# Fitting a minibinder to a nematode TFR_dimer domain

The binder covers a largely helical surface where hydrophobic side chains lie among charged and polar ones. That surface belongs to a TFR_dimer domain-containing protein from Rhabditida, and the binder is a 90-residue miniprotein. All structures and binding effects here come from prediction, not experiment.

Target sequence: MLTDYVRLMDGNLRKNGITTALGPEFYVKAMQHLSVALEEFGNAADRLQHYVGAIHSGEKGVTIRQLEQLNSRIQLLERAFISEQGIYPERSFYRHVVFAASEMNDYGGVTFALIMDPVQKWLQATSESERQHWLETVKLGFTRLQYAIESATLTIKFEYGY

Starting binder: GESYVSKAYERLRKIKAFLKFIYLVLLFLFFNGDDDDDDDDEIEAKVDRLMKIAEENGVDPSDLGMSEDELRRQLFFLISIFSGSRIRRR

Predicted structure:
Amino acid sequence: MLTDYVRLMDGNLRKNGITTALGPEFYVKAMQHLSVALEEFGNAADRLQHYVGAIHSGEKGVTIRQLEQLNSRIQLLERAFISEQGIYPERSFYRHVVFAASEMNDYGGVTFALIMDPVQKWLQATSESERQHWLETVKLGFTRLQYAIESATLTIKFEYGY
Amino acid sequence: GESYVSKAYERLRKIKAFLKFIYLVLLFLFFNGDDDDDDDDEIEAKVDRLMKIAEENGVDPSDLGMSEDELRRQLFFLISIFSGSRIRRR
Repeated sequence: MLTDYVRLMDGNLRKNGITTALGPEFYVKAMQHLSVALEEFGNAADRLQHYVGAIHSGEKGVTIRQLEQLNSRIQLLERAFISEQGIYPERSFYRHVVFAASEMNDYGGVTFALIMDPVQKWLQATSESERQHWLETVKLGFTRLQYAIESATLTIKFEYGY
Repeated sequence: GESYVSKAYERLRKIKAFLKFIYLVLLFLFFNGDDDDDDDDEIEAKVDRLMKIAEENGVDPSDLGMSEDELRRQLFFLISIFSGSRIRRR
């Protein structure tokens, strides 16, 4: 599904200023890596939802301790999307403005801001040195988002060798 | 007891929806943002298209913790910034 959109967009590539500055090789690879990370997360999440569903239906009996461990893993999952200090840890525009009224603000706004805050700074830059700095920060944002999703996947796997 | 199971289901569902949404927004913005000086009607058309893409991929505004109107306003703002047509154009 998401892979289909990447192939469709790639075949009809229409670049903007930031995409041109990143270069098509970087941008396409970064989006492909995100797509793979999302598919792997989706698979792990589906398996966990199936496990949770089996508990709910009574097919699987679990102890109170096991339920607490499940809840703890879900809490750790949410933490995977809280970035370390980025460019604007307390004043991130996209975290605090775009998602401020949303339940998703705690784990959603930060991940999106990793890329979009530096894009905004790149657009505003007035020197070549400043523009290059923010361009590299945008690239780092893509990598950081990929790692956050991959970390989330590892957090919700229940067993070694999964 | 039972609330743990219901809560876990809901959290997983919302996180999946949110991550898919972030991916679609990034894809859309970076492939569809290079029309210099989009007017409000052009930006609204892009919002409409992105909302349709999200719907086709099973992303519901309620899963993101927003009403449809809130989501549309946020997307309008994002597209406006990304196109460079409204804010800090110099």

Each variant mutates the baseline, the best binder so far, and is compared with it.

## 1. Gly33 and Asp34

What happens with tyrosine in place of Gly33 and glutamate in place of Asp34? In this binder loop, Gly33 grazes target Asn16, while Asp34 rests against target Lys15 and Asn16.

Result: The pair is predicted to be neutral, so the baseline stays. Tyrosine settles against Asn16 while glutamate only brushes Lys15, perhaps an even trade.

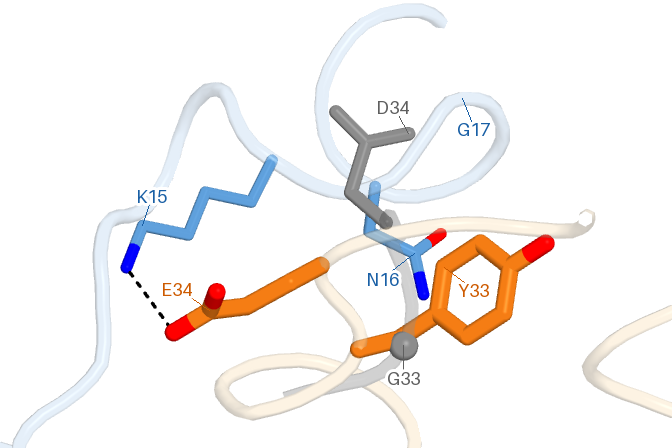
Tyr33 and Glu34 near target Lys15 and Asn16, with old side chains gray, new ones orange and target residues blue. Here and below, any dashes link polar atoms that lie close in one sampled model; the text follows the consensus of the predictions, so the two can differ.

## 2. Phe30 and Asn57

How does the binder fare with asparagine in place of Phe30 and aspartate in place of Asn57? Phe30, on the first helix, meets target Ile18, Leu22, Ile115 and Phe142; Asn57 hydrogen-bonds to target Tyr5.

Result: Computed binding goes down. The binder shifts, Asn30 lies against target Tyr27, and Asp57 has no steady partner. A small amide probably cannot fill the ring's hydrophobic site.

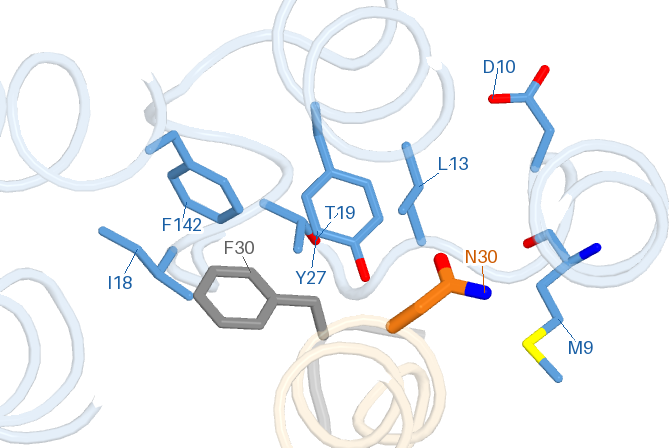
Asparagine replacing Phe30, with target Ile18, Tyr27 and Phe142.

## 3. Leu29 and Phe82

What about asparagine in place of Leu29 and threonine in place of Phe82? Both original residues touch target Met116, and Phe82, on the third helix, also covers Ile18 and Val119.

Result: The calculation strongly disfavors this variant and finds no reliable placement. Stripping two greasy side chains from one patch is the likely cause.

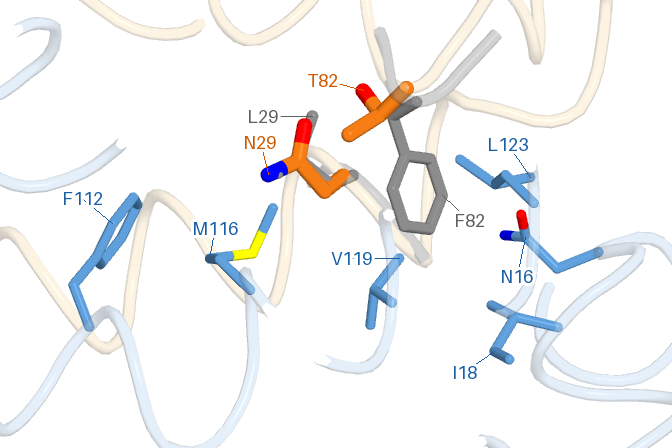
Asn29 and Thr82, with target Ile18, Met116 and Val119.

## 4. Asp34 and Glu56

Does it matter if glutamate stands in place of Asp34 and aspartate in place of Glu56? Asp34 adjoins target Lys15 and Asn16; Glu56 hydrogen-bonds to target Tyr5.

Result: Computed binding is essentially unchanged, and the baseline stands. Both positions keep their charge but loosen their contacts, which apparently contribute little here.

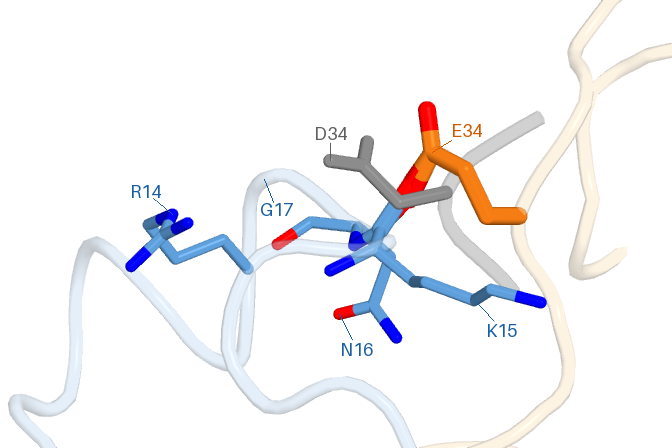
Glutamate replacing Asp34, near target Arg14 and Lys15.

## 5. Lys14 and Tyr23

What follows from arginine in place of Lys14 and aspartate in place of Tyr23? Lys14 skims target Met104, while Tyr23 contacts a broad patch including target Met31, Leu34 and Leu38.

Result: The pair is predicted to be severely deleterious, with no dependable bound arrangement. Putting a charge against that hydrophobic patch seems costlier than exchanging two basic residues.

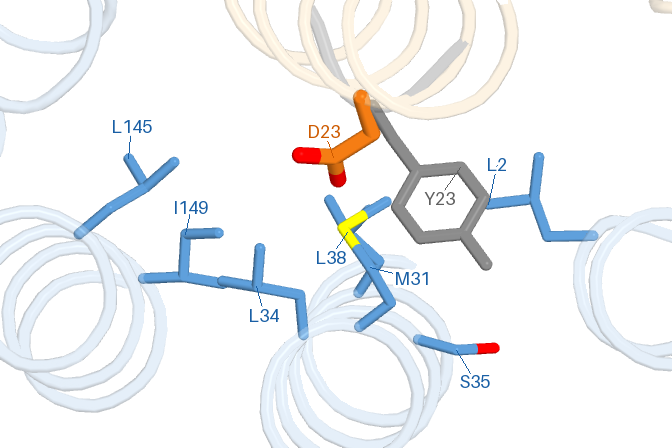
Aspartate replacing Tyr23, laid onto the earlier pose, with target Met31, Leu34 and Leu38.

## 6. Phe18 and Leu27

What comes of methionine in place of Phe18 and lysine in place of Leu27? Phe18 lies against target Phe99, Met104 and Gly108, and Leu27 against target Tyr5, Met9 and Met31.

Result: The calculation favors this variant, which becomes the baseline. The binder repositions, with Met18 meeting target Asn105 and Gly108, and Lys27 just grazing Met31. These contacts do not readily explain the gain.

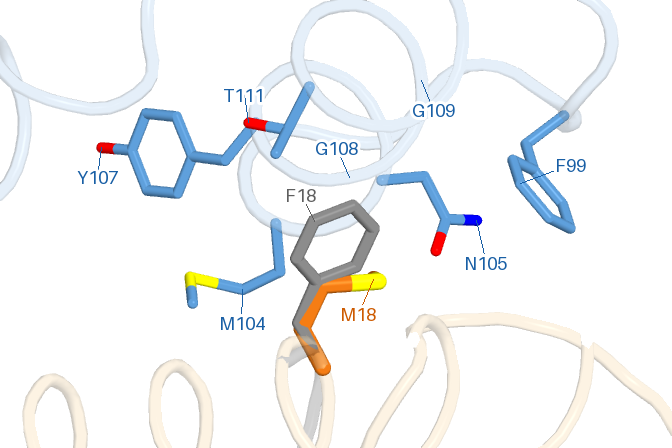
Methionine replacing Phe18, near target Phe99, Asn105 and Gly108.

## 7. Val5, Leu19 and Phe31

How does the first helix respond to serine in place of Val5, alanine in place of Leu19 and glutamine in place of Phe31? Val5 touches target Val52, Ile55 and His56; Leu19, target Leu38, Phe41 and Phe81; and Phe31, target Tyr27, Val28 and Met31.

Result: Computed binding goes down sharply. Ser5 hydrogen-bonds to His56, Ala19 retains only Phe41, and Gln31 hardly reaches Tyr27. Lost hydrophobic packing probably outweighs the new bond.

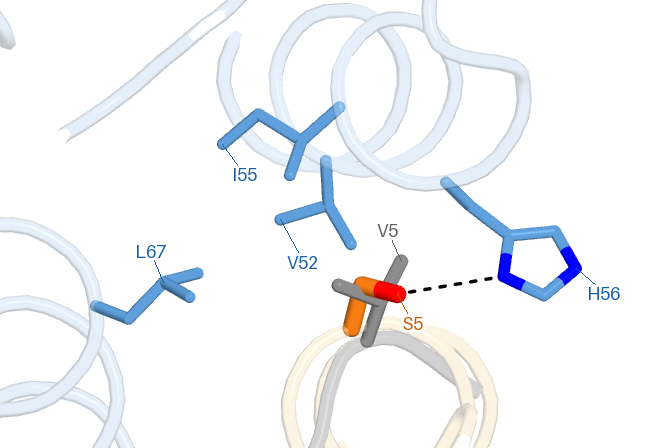
Serine replacing Val5, beside target Val52, Ile55 and His56.

## 8. Val5 and Arg89

What if leucine sits in place of both Val5 and Arg89? Val5 faces target Val52, Ile55 and His56, while Arg89 has no lasting partner.

Result: The predicted effect is neutral, and neither mutation is kept. The binder shifts, Leu5 adds target Leu67, and Leu89 stays free. Position 5 seems to tolerate a larger hydrophobe.

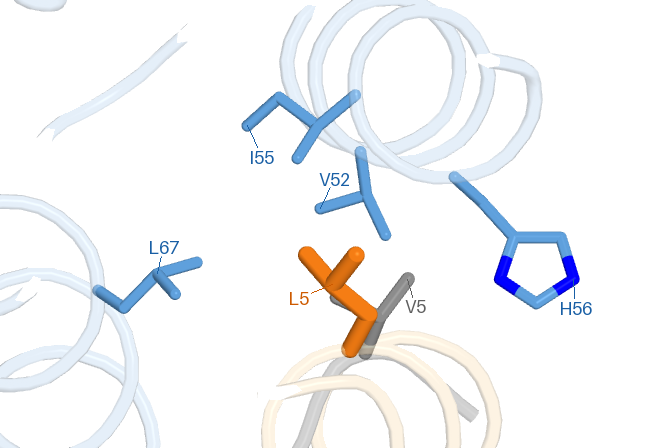
Leucine replacing Val5, with target Val52, His56 and Leu67.

## 9. Lys20, Gly84 and Arg89

What do phenylalanine in place of Lys20, serine in place of Gly84 and glutamine in place of Arg89 do? Lys20 brushes target Leu38, Gly84 brushes target Leu123, and Arg89 holds nothing.

Result: This variant is disfavored by the calculation. No new side chain finds a steady partner. The binder moves and its Phe31 loses target Val28 and Met31, so the cost may be indirect.

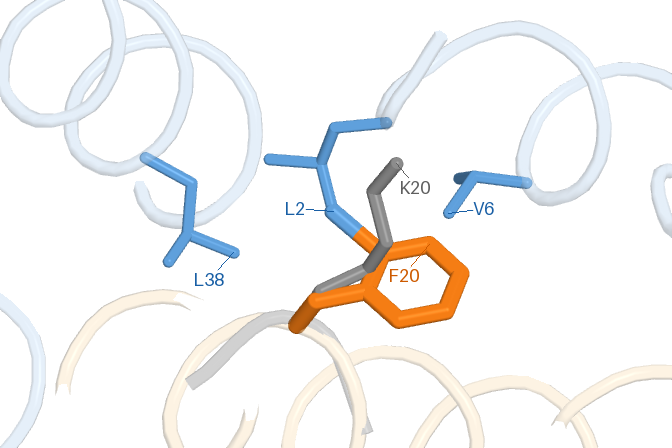
Phenylalanine replacing Lys20, with target Leu2, Val6 and Leu38.

## 10. Lys20 and Gln74

How about asparagine in place of both Lys20 and Gln74? Lys20 grazes target Leu38, and Gln74, on the third helix, hydrogen-bonds to the backbone of target Val98.

Result: The change is predicted to be deleterious. Neither asparagine keeps a stable contact; at position 74, the shorter amide plausibly cannot reach the backbone.

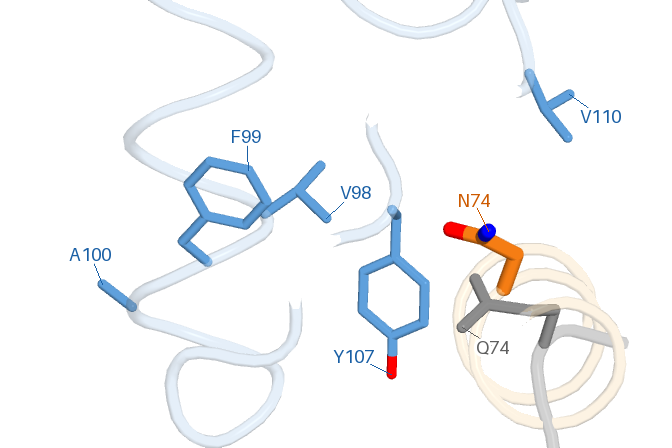
Asparagine replacing Gln74, near target Val98 and Phe99.

## 11. Phe30, Asp35 and Leu64

What is the effect of lysine in place of Phe30, leucine in place of Asp35 and lysine in place of Leu64? Phe30 nestles among target Thr19, Leu22, Tyr27 and Phe142. Asp35 is unengaged, and Leu64 skims target Ser102 and Asn105.

Result: Computed binding goes down steeply. The binder shifts, Lys30 and Leu35 hold nothing, and Lys64 grazes target Tyr107. As in variant 2, losing the Phe30 ring is a likely culprit.

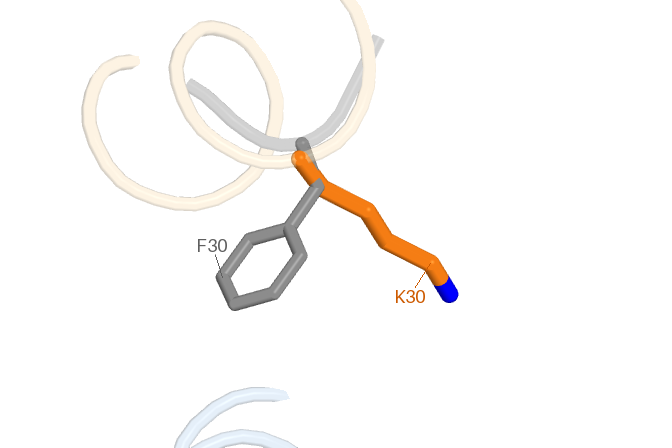
Lysine replacing Phe30, with the old binder laid onto the new pose and no target residue close enough to draw.

## 12. Tyr9, Ile81 and Phe82

Where do tryptophan in place of Tyr9, alanine in place of Ile81 and leucine in place of Phe82 lead? Tyr9 touches target Gln49 and Val52; Ile81, target Met116 and Gln120; and Phe82, target Ile18, Thr19 and Met116.

Result: The calculation disfavors the trio. Trp9 keeps both partners, but Ala81 merely brushes Gln120 and Leu82 retains only Met116. The third helix probably needs more bulk here.

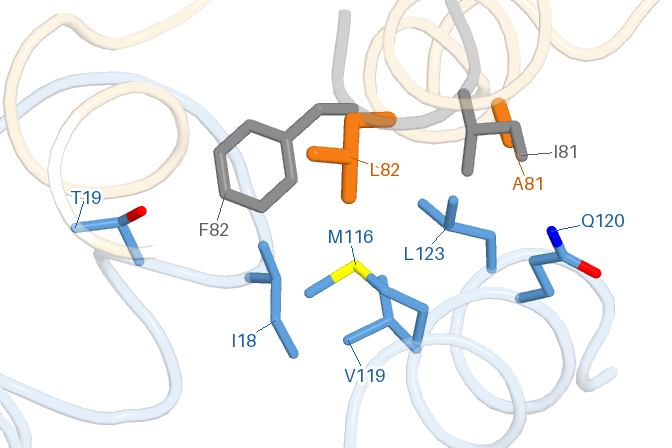
Ala81 and Leu82, with target Ile18, Met116 and Gln120.

## 13. Asp34 and Met66

How do the loops take leucine in place of Asp34 and tryptophan in place of Met66? Asp34 now lacks a steady partner, and Met66 leans on target Phe99.

Result: Down goes computed binding. Leu34 grazes target Lys15 and Asn16, and Trp66 hydrogen-bonds to target Asn105. Binder Leu19 loses target Leu38, which may contribute, but the cause is unclear.

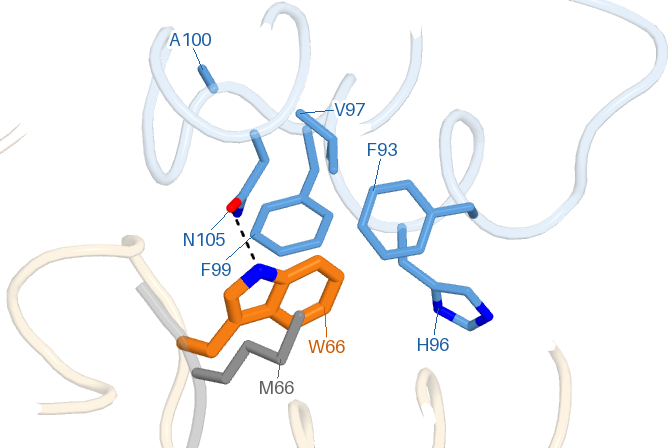
Tryptophan replacing Met66, near target Phe99 and Asn105.

## 14. Lys16 and Lys27

What changes with glutamine in place of Lys16 and arginine in place of Lys27? Lys16 forms a salt bridge with target Asp46 and a hydrogen bond with target Gln49; Lys27 skims target Met31.

Result: These mutations are predicted to be deleterious. Gln16 rests on target Phe41, and Arg27 remains peripheral. The lost charge pair is the likeliest explanation.

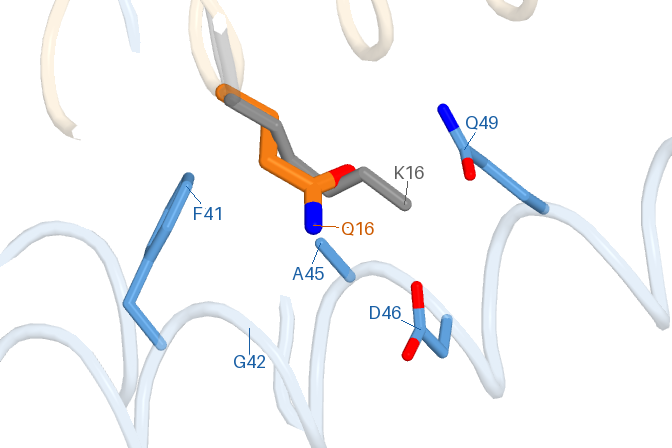
Glutamine replacing Lys16, with target Phe41, Asp46 and Gln49.

## 15. Ala8, Lys14 and Phe31

What happens with isoleucine in place of Ala8, arginine in place of Lys14 and threonine in place of Phe31? Ala8 touches target Leu70; Lys14, target Met104; and Phe31, target Tyr27, Val28 and Met31.

Result: Computed binding goes up, and all three mutations join the baseline. In a shifted pose, Ile8 reaches target Leu70, Asn71 and Ile74, and Arg14 forms a salt bridge with target Glu78. These gains plausibly outweigh Thr31 barely reaching Tyr27.

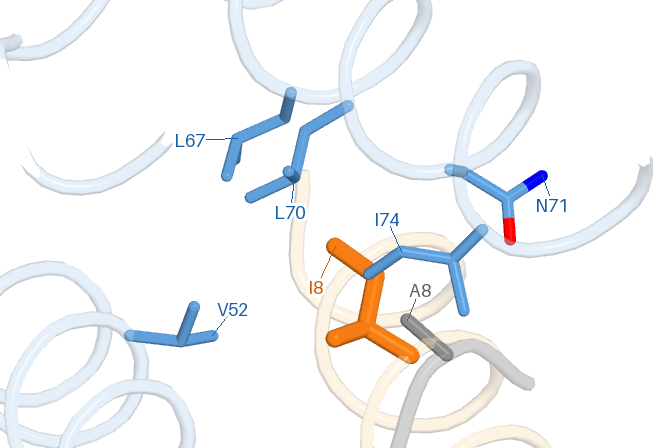
Isoleucine replacing Ala8, with target Leu70, Asn71 and Ile74.

## 16. Tyr9 and Asp35

How does the design fare with glutamine in place of Tyr9 and threonine in place of Asp35? Tyr9 lies against target Val52 and hydrogen-bonds to the backbone of target Gln49 and Gly53; Asp35 remains unengaged.

Result: The pair is predicted to be beneficial and is kept. Gln9 retains Gln49 and Val52, and Thr35 meets target Arg14. Binder Asp34 gains a salt bridge with target Lys15 and hydrogen bonds with target Asn16, so a better seated loop may be responsible.

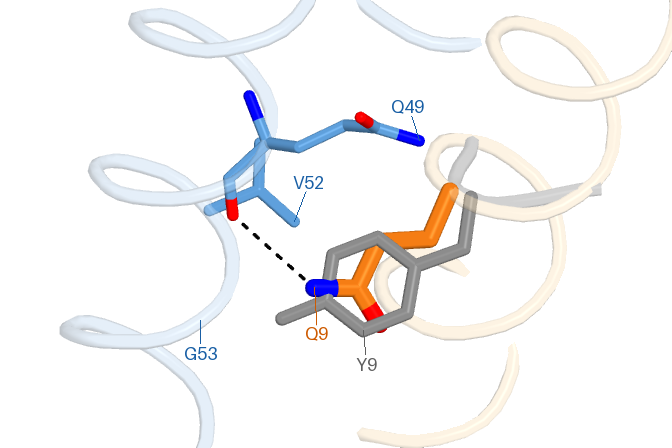
Glutamine replacing Tyr9, beside target Gln49, Val52 and Gly53.

## What this target wants

Variant 16 is the overall best, carrying Ile8, Gln9, Arg14, Met18, Lys27, Thr31 and Thr35. Its predicted binding is far better than the starting binder's, and its interface is modelled with confidence.

Final binder: GESYVSKIQERLRRIKAMLKFIYLVLKFLFTNGDTDDDDDDEIEAKVDRLMKIAEENGVDPSDLGMSEDELRRQLFFLISIFSGSRIRRR

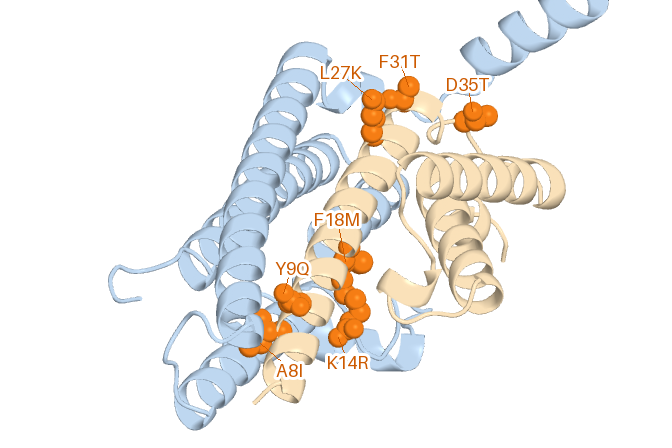
The final complex, target pale blue and binder pale orange, with side chains that differ from the start as orange spheres.

Mutations always came in groups, so each position's role is inferred. The predictions favor a hydrophobic stripe along the binder's first helix: aliphatic residues at 5 and 8 near target Val52 and Leu70, Leu19 against target Phe41 and Phe81, Tyr23 over target Met31 and Leu38, and Phe30 among target Leu22, Ile115 and Phe142. On the third helix, they favor bulky Ile81 and Phe82 around target Met116, and glutamine at 74 to reach the target backbone.

They also favor complementary charges: binder Lys16 opposite target Asp46, binder Arg14 opposite target Glu78, and an acidic binder loop beside target Arg14 and Lys15. Binder positions 9, 27 and 31 can accept polar residues. What the predictions disfavor is shrinking the hydrophobic anchors, putting charges at positions 23 or 30, or removing the charge at 16.